Side-chain swaps in a minibinder against the PARP11 WWE domain

The binder covered a patch of strands and loops on the WWE domain of mouse PARP11, a protein mono-ADP-ribosyltransferase. On this surface, aromatic rings lay beside polar side chains, with lysines and an arginine supplying positive charge and a few acidic residues nearby. All structures and binding outcomes described here were computed, not measured.

Target sequence: SDVDDMDTSDTQWGWFYLAECGKWHMFQPDTNIQCSVSSEDIEKSFKTNPCGSISFTTSKFSYKIDFAEMKQMNLVTGKQRLIKR

Starting binder, 83 residues: GISLRELLRQAEEILRRLEASSPGDAMLLMDVKDELYIIRRELEGSGEYEEFRRMVERIFRSNDWEEIRRMMRELVEEIRRRA

The binder met the target mainly through its second helix. Near the start of that helix, Met27 rested against the target's Phe27, while Met30 lay among the target's Tyr17, Phe56 and Tyr63. Further along, the binder's Asp31, Asp34 and Glu35 supplied hydrogen bonds and salt bridges. Each candidate was made from the running best, initially this starting design, and compared with it.

The first candidate swapped the binder's methionine 27 to tyrosine, and the predicted verdict was worse binding. Methionine had touched the target's Phe27, Gln28 and Asp30. Tyrosine kept Phe27, reached Cys35 and hydrogen-bonded to the Gln28 backbone, but the neighbouring binder residue Ala26 lost its contacts with the target's Tyr17 and His25. Making room for the ring may have cost more than the new bond repaid.

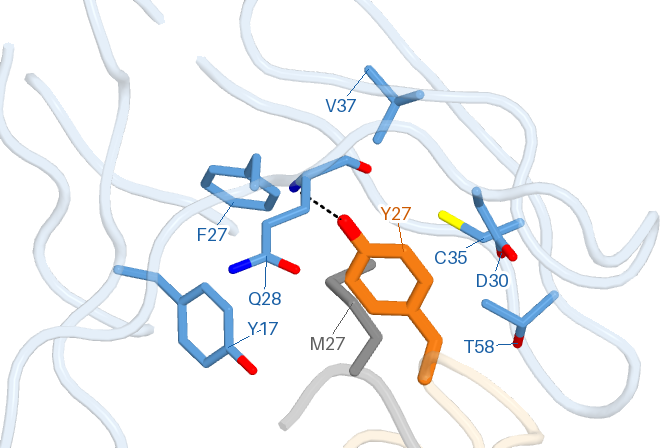
Methionine 27 to tyrosine, with the old side chain gray, the new one orange and target residues, including Tyr17, Phe27 and Gln28, blue. Each close-up shows one of several predicted models, with close polar atoms joined by dashes; some don't hold up in repeat predictions, and the text doesn't count them.

Swapping methionine 30 to glycine in the second helix was expected to lower affinity. The packing against the target's Tyr17, Phe56 and Tyr63 disappeared, replaced by a backbone hydrogen bond to Arg81. Glycine has no side chain to fill that space and tends to destabilize helices, and either effect could account for the loss.

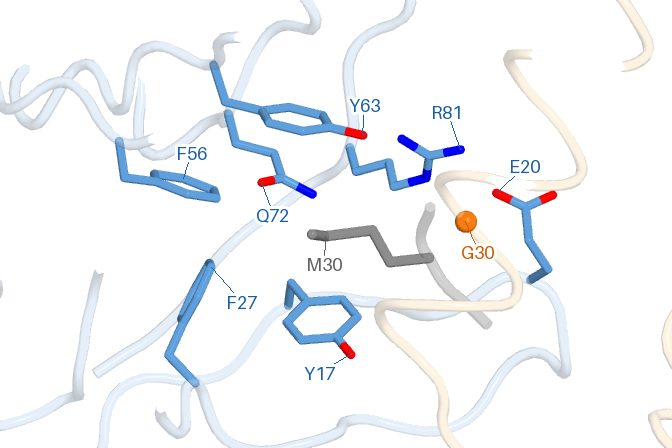
Methionine 30 to glycine, with the target's Tyr17, Phe56, Tyr63 and Arg81.

With asparagine 63 changed to histidine, the binder was modelled as gripping about equally well. This loop residue had touched the target's Cys21, and histidine reached Glu20 too. The extra contact apparently added little, and the swap was not kept.

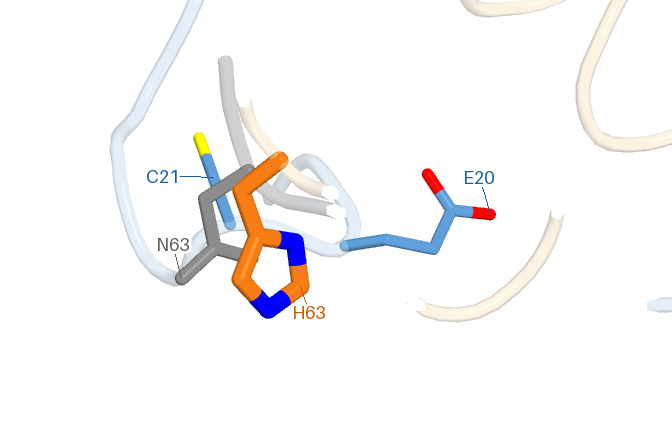
Asparagine 63 to histidine, beside the target's Glu20 and Cys21.

Against the running best, aspartate 31 to phenylalanine came out equivalent in predicted binding. In the second helix, aspartate had hydrogen-bonded to the target's Thr58 and Tyr63. The ring gave up those bonds, stayed against Ile33 and Thr58, and added packing with Lys60 and Phe61. Nonpolar contact seemed to compensate for the polar bonds, and Asp31 stayed.

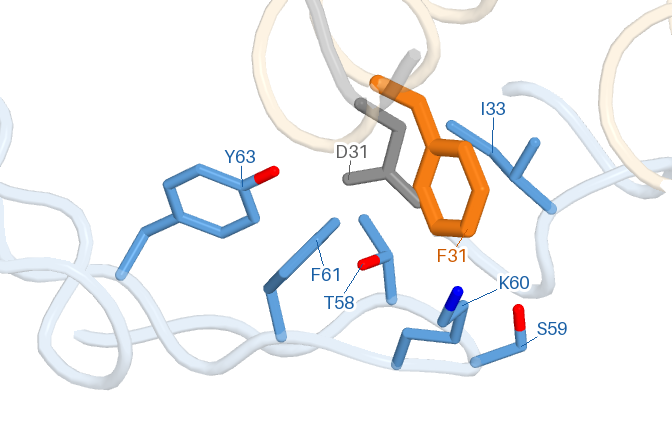
Aspartate 31 to phenylalanine, with the target's Thr58, Lys60, Phe61 and Tyr63.

Methionine 27 to asparagine left the binder's predicted hold looser. The amide hydrogen-bonded to the backbone of the target's Gln28 and Pro29, but the binder's Ala26 and Leu28 lost their packing against the target's His25 and Ile33, respectively. As with tyrosine, new bonds here seemed to come at the neighbours' expense.

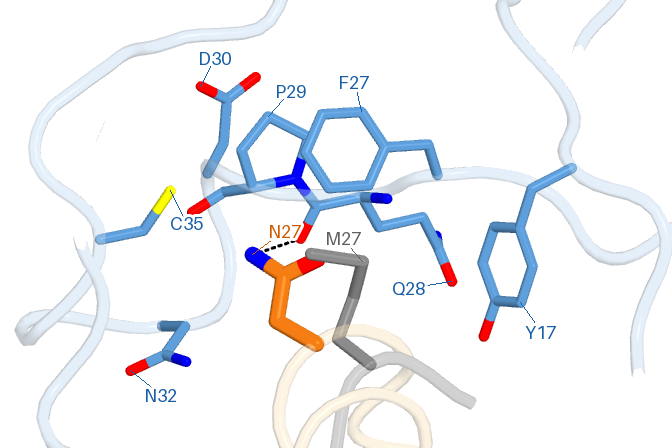
Methionine 27 to asparagine, near the target's Phe27, Gln28, Pro29 and Asn32.

For methionine 30 to glutamine, the computed verdict was improved binding. Glutamine gave up the target's Tyr17 and Phe56, kept Tyr63, leaned on Arg81 and hydrogen-bonded to Gln72. It has roughly methionine's reach but ends in an amide, which probably suited this partly polar site. The binder's Met27 also settled differently, leaving the target's Gln28 and Asp30 and forming a backbone hydrogen bond to Tyr17. This candidate became the running best.

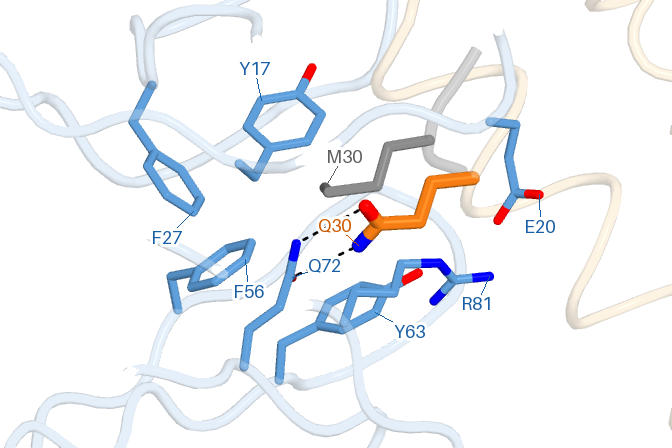
Methionine 30 to glutamine, with the target's Tyr63, Gln72 and Arg81.

Methionine 27 to tyrosine, now tried alongside Gln30, was expected to lower affinity sharply. Methionine had been nestled among the target's Tyr17, Phe27, Ile33, Phe56 and Thr58. Tyrosine hydrogen-bonded to the backbone of Gln28 and Val37 but lost Tyr17, Phe56 and Thr58. The swap cost more than before, perhaps because methionine now had a better fit to lose.

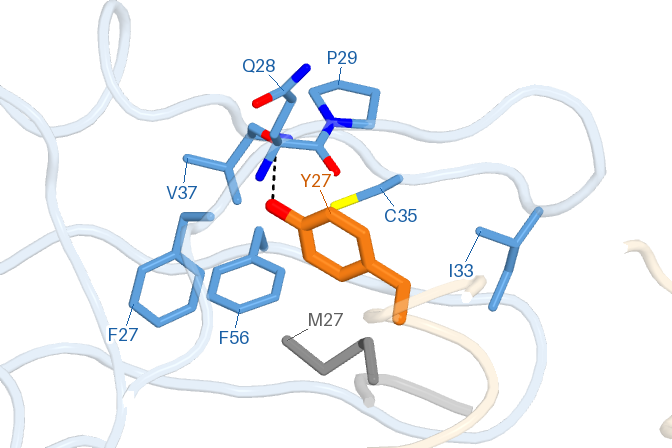
Methionine 27 to tyrosine, with the target's Phe27, Gln28, Ile33, Val37 and Phe56.

With aspartate 34 changed to lysine, the binder was predicted to grip far worse. From the second helix, aspartate had touched the target's Phe61, hydrogen-bonded to Asn74 and formed a salt bridge with Arg81. The lysine candidate could not be placed reliably on the target, so its contacts were unknown. Bringing a positive charge toward Arg81 was a plausible cause.

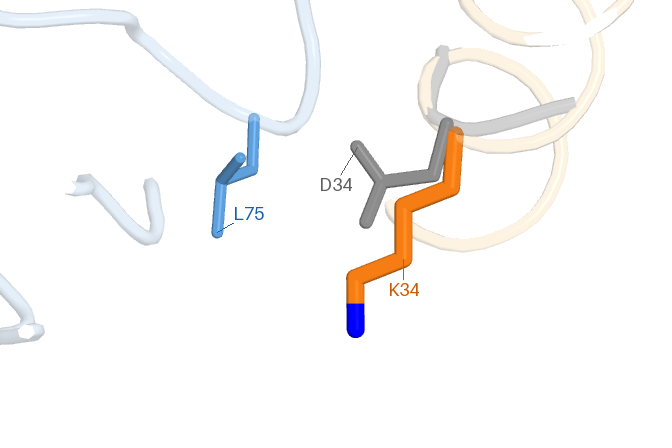
Aspartate 34 to lysine, with the old binder laid onto the new pose and the target's Leu75 drawn.

Compared with the running best, alanine 26 to leucine gave weaker computed binding. At the start of the second helix, leucine kept alanine's contacts with the target's Tyr17 and His25 and added Ala19. However, the binder's Ser21 and Leu29 lost touch with the target's Asn32 and Glu20, respectively. The added bulk may have nudged the binder out of position.

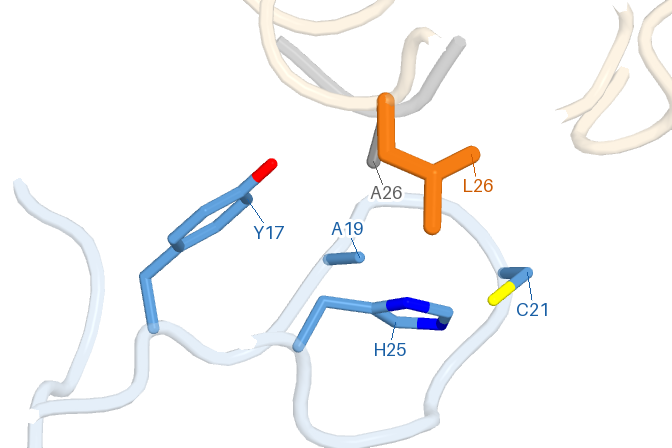
Alanine 26 to leucine, beside the target's Tyr17, Ala19 and His25.

Serine 21 to glutamine left the predicted hold as it was. Both side chains hydrogen-bonded from a binder loop to the target's Asn32, and glutamine also lay against it. The longer side chain apparently did much the same job, so serine remained.

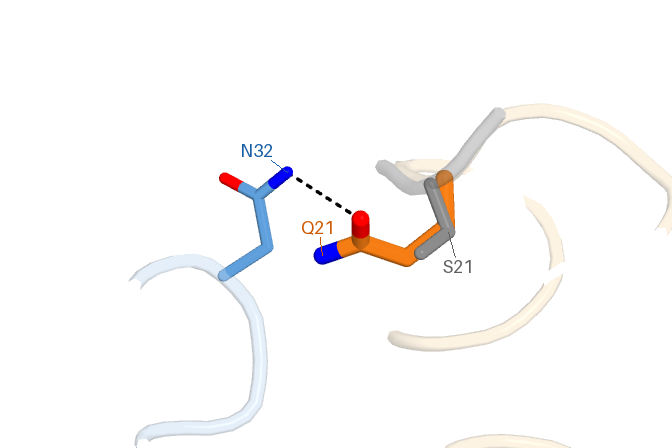
Serine 21 to glutamine, beside the target's Asn32.

The modelled verdict on glutamate 35 to aspartate was that binding worsened. This second-helix position kept its salt bridge with the target's Lys60 and its packing with Phe61, so its own contacts did not explain the result. A shorter side chain may have required the helix to shift, consistent with the binder's Met27 losing its backbone bond to the target's Tyr17.

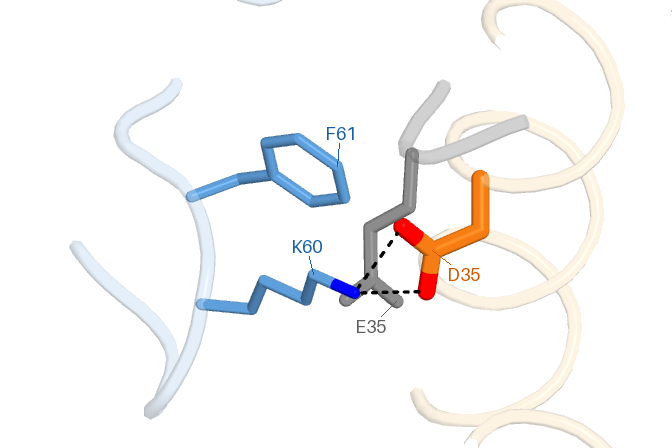
Glutamate 35 to aspartate, with the target's Lys60 and Phe61.

Phenylalanine 60 to glutamate, in the binder's third helix, was expected to raise affinity slightly. Although Phe60 had touched the target's Lys79 in the starting design, it had no consistent contact in the running best, and neither did glutamate. Added negative charge might have complemented the target's basic residues, but no direct contact explained the gain. Glu60 was carried forward with Gln30.

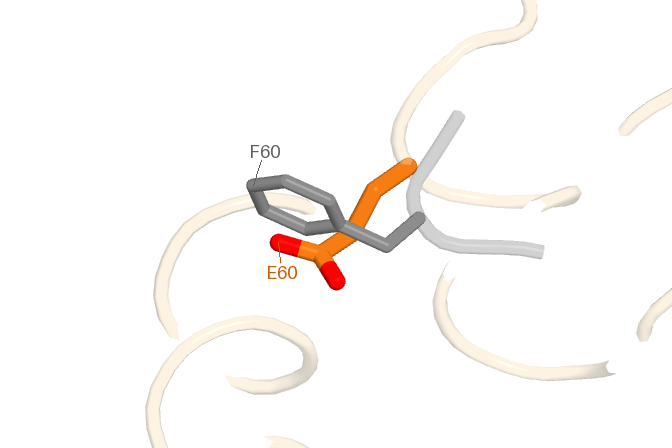
Phenylalanine 60 to glutamate, with no target residue near enough to draw.

With methionine 27 changed to phenylalanine, the binder's predicted grip weakened. The ring retained all of methionine's partners and added the target's Tyr63, while the binder's Gln30 lost its own packing against that tyrosine. A rigid ring may have crowded a site where flexible methionine fitted comfortably.

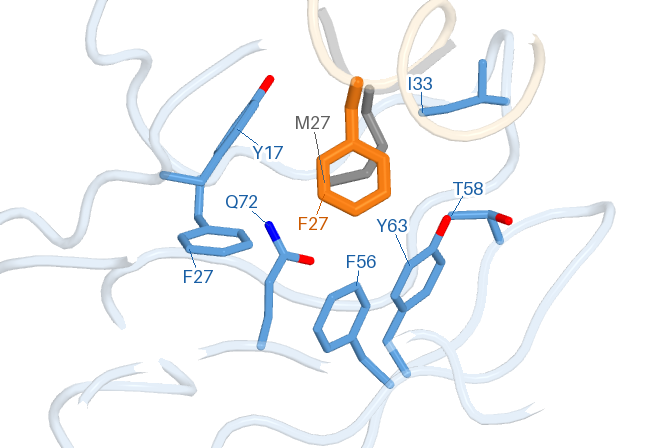
Methionine 27 to phenylalanine, among the target's Tyr17, Phe27, Phe56 and Tyr63.

Set against the running best, alanine 26 to asparagine was predicted to bind worse. Asparagine made a backbone hydrogen bond to the target's Tyr17 and bonded to the backbone of the target's Met26. Next door, the binder's Met27 lost the target's Tyr17 and Thr58. Together with the leucine result, this suggested that larger residues at position 26 disturbed the surrounding fit.

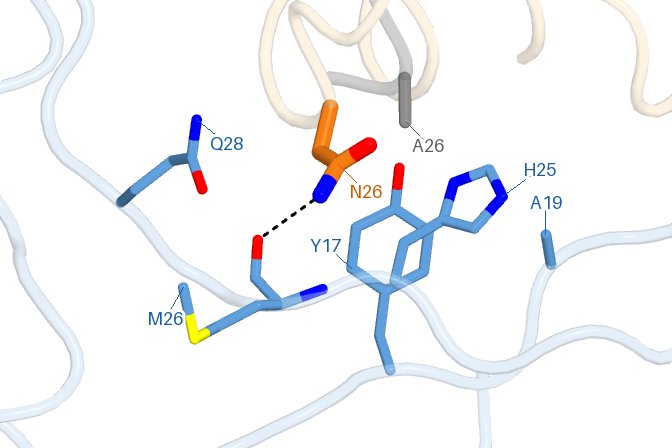
Alanine 26 to asparagine, with the target's Tyr17, His25 and Met26.

Asparagine 63 to glycine left the computed hold slightly tighter. Asparagine had rested on the target's Cys21, whereas glycine only grazed Glu20 and Cys21, so contacts offered no clear explanation. Glycine may have let the binder's loop adopt a shape less accessible to asparagine or histidine. Gly63 joined Gln30 and Glu60 in the running best.

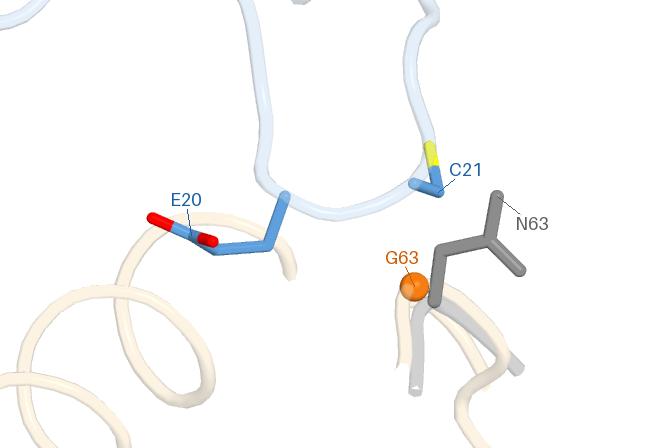
Asparagine 63 to glycine, near the target's Glu20 and Cys21.

For aspartate 34 to serine, the predicted verdict was much worse binding. Aspartate had by now formed salt bridges with both Lys79 and Arg81 of the target, besides its bond to Asn74. No dependable bound arrangement emerged for serine. Since removing the charge and reversing it were both very costly, the carboxylate probably anchored the helix.

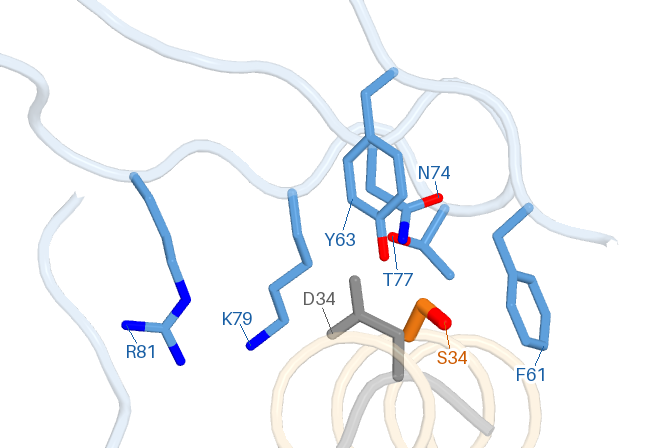
Aspartate 34 to serine, with the target's Phe61, Asn74, Lys79 and Arg81.

Aspartate 25 to tyrosine was expected to leave affinity essentially intact. In the loop before the second helix, aspartate had sat near the like charge of the target's Asp30. Tyrosine removed that pairing but only brushed Asp30 and Asn32. The repulsion may have been mild, or its relief offset by rearranged contacts around the target's Tyr17. The swap was not kept.

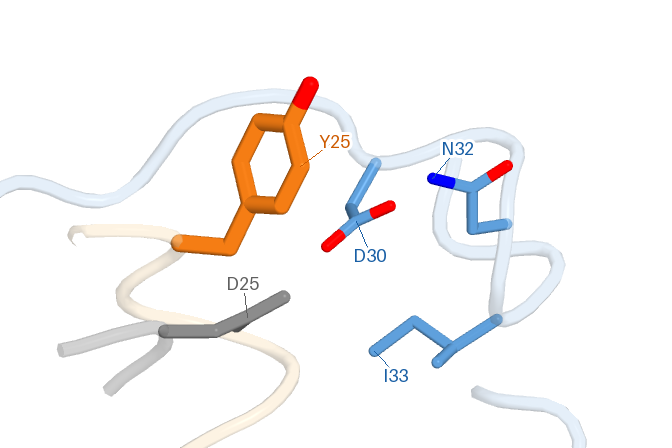
Aspartate 25 to tyrosine, near the target's Asp30, Asn32 and Ile33.

The best design overall combined methionine 30 to glutamine, phenylalanine 60 to glutamate and asparagine 63 to glycine. It was predicted to bind far better than the starting design, and its interface was modelled with confidence.

Final binder: GISLRELLRQAEEILRRLEASSPGDAMLLQDVKDELYIIRRELEGSGEYEEFRRMVERIERSGDWEEIRRMMRELVEEIRRRA

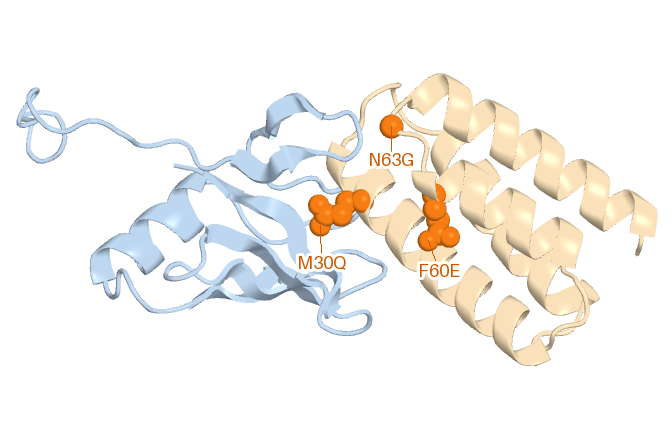
The whole final complex, with the target pale blue, the binder pale orange and the side chains that differ from the start as orange spheres.

Against this target, the predictions favored an interface carried by the binder's second helix. They preferred a small alanine at position 26, against the target's Tyr17 and His25, and a flexible, nonpolar methionine at 27, among the target's Tyr17, Phe27, Ile33 and Phe56. Position 30 did best with glutamine, long and polar enough to bond to the target's Gln72. Aspartate at 34, paired with the target's Lys79 and Arg81, appeared especially important, and at 35 glutamate was favored over the shorter aspartate beside the target's Lys60. Position 31 accepted either hydrogen bonding or aromatic packing. The binder's Lys33, Tyr37 and Ile38 also contacted the target but were not varied.

Outside that helix, the predictions slightly favored glutamate at 60 and glycine at 63, and were indifferent to the swaps at 21 and 25. They argued against enlarging position 26, putting a ring or a short amide at 27, stripping the side chain from 30, and giving up the negative charge at 34. New contacts were best judged together with what the rest of the binder lost in making them.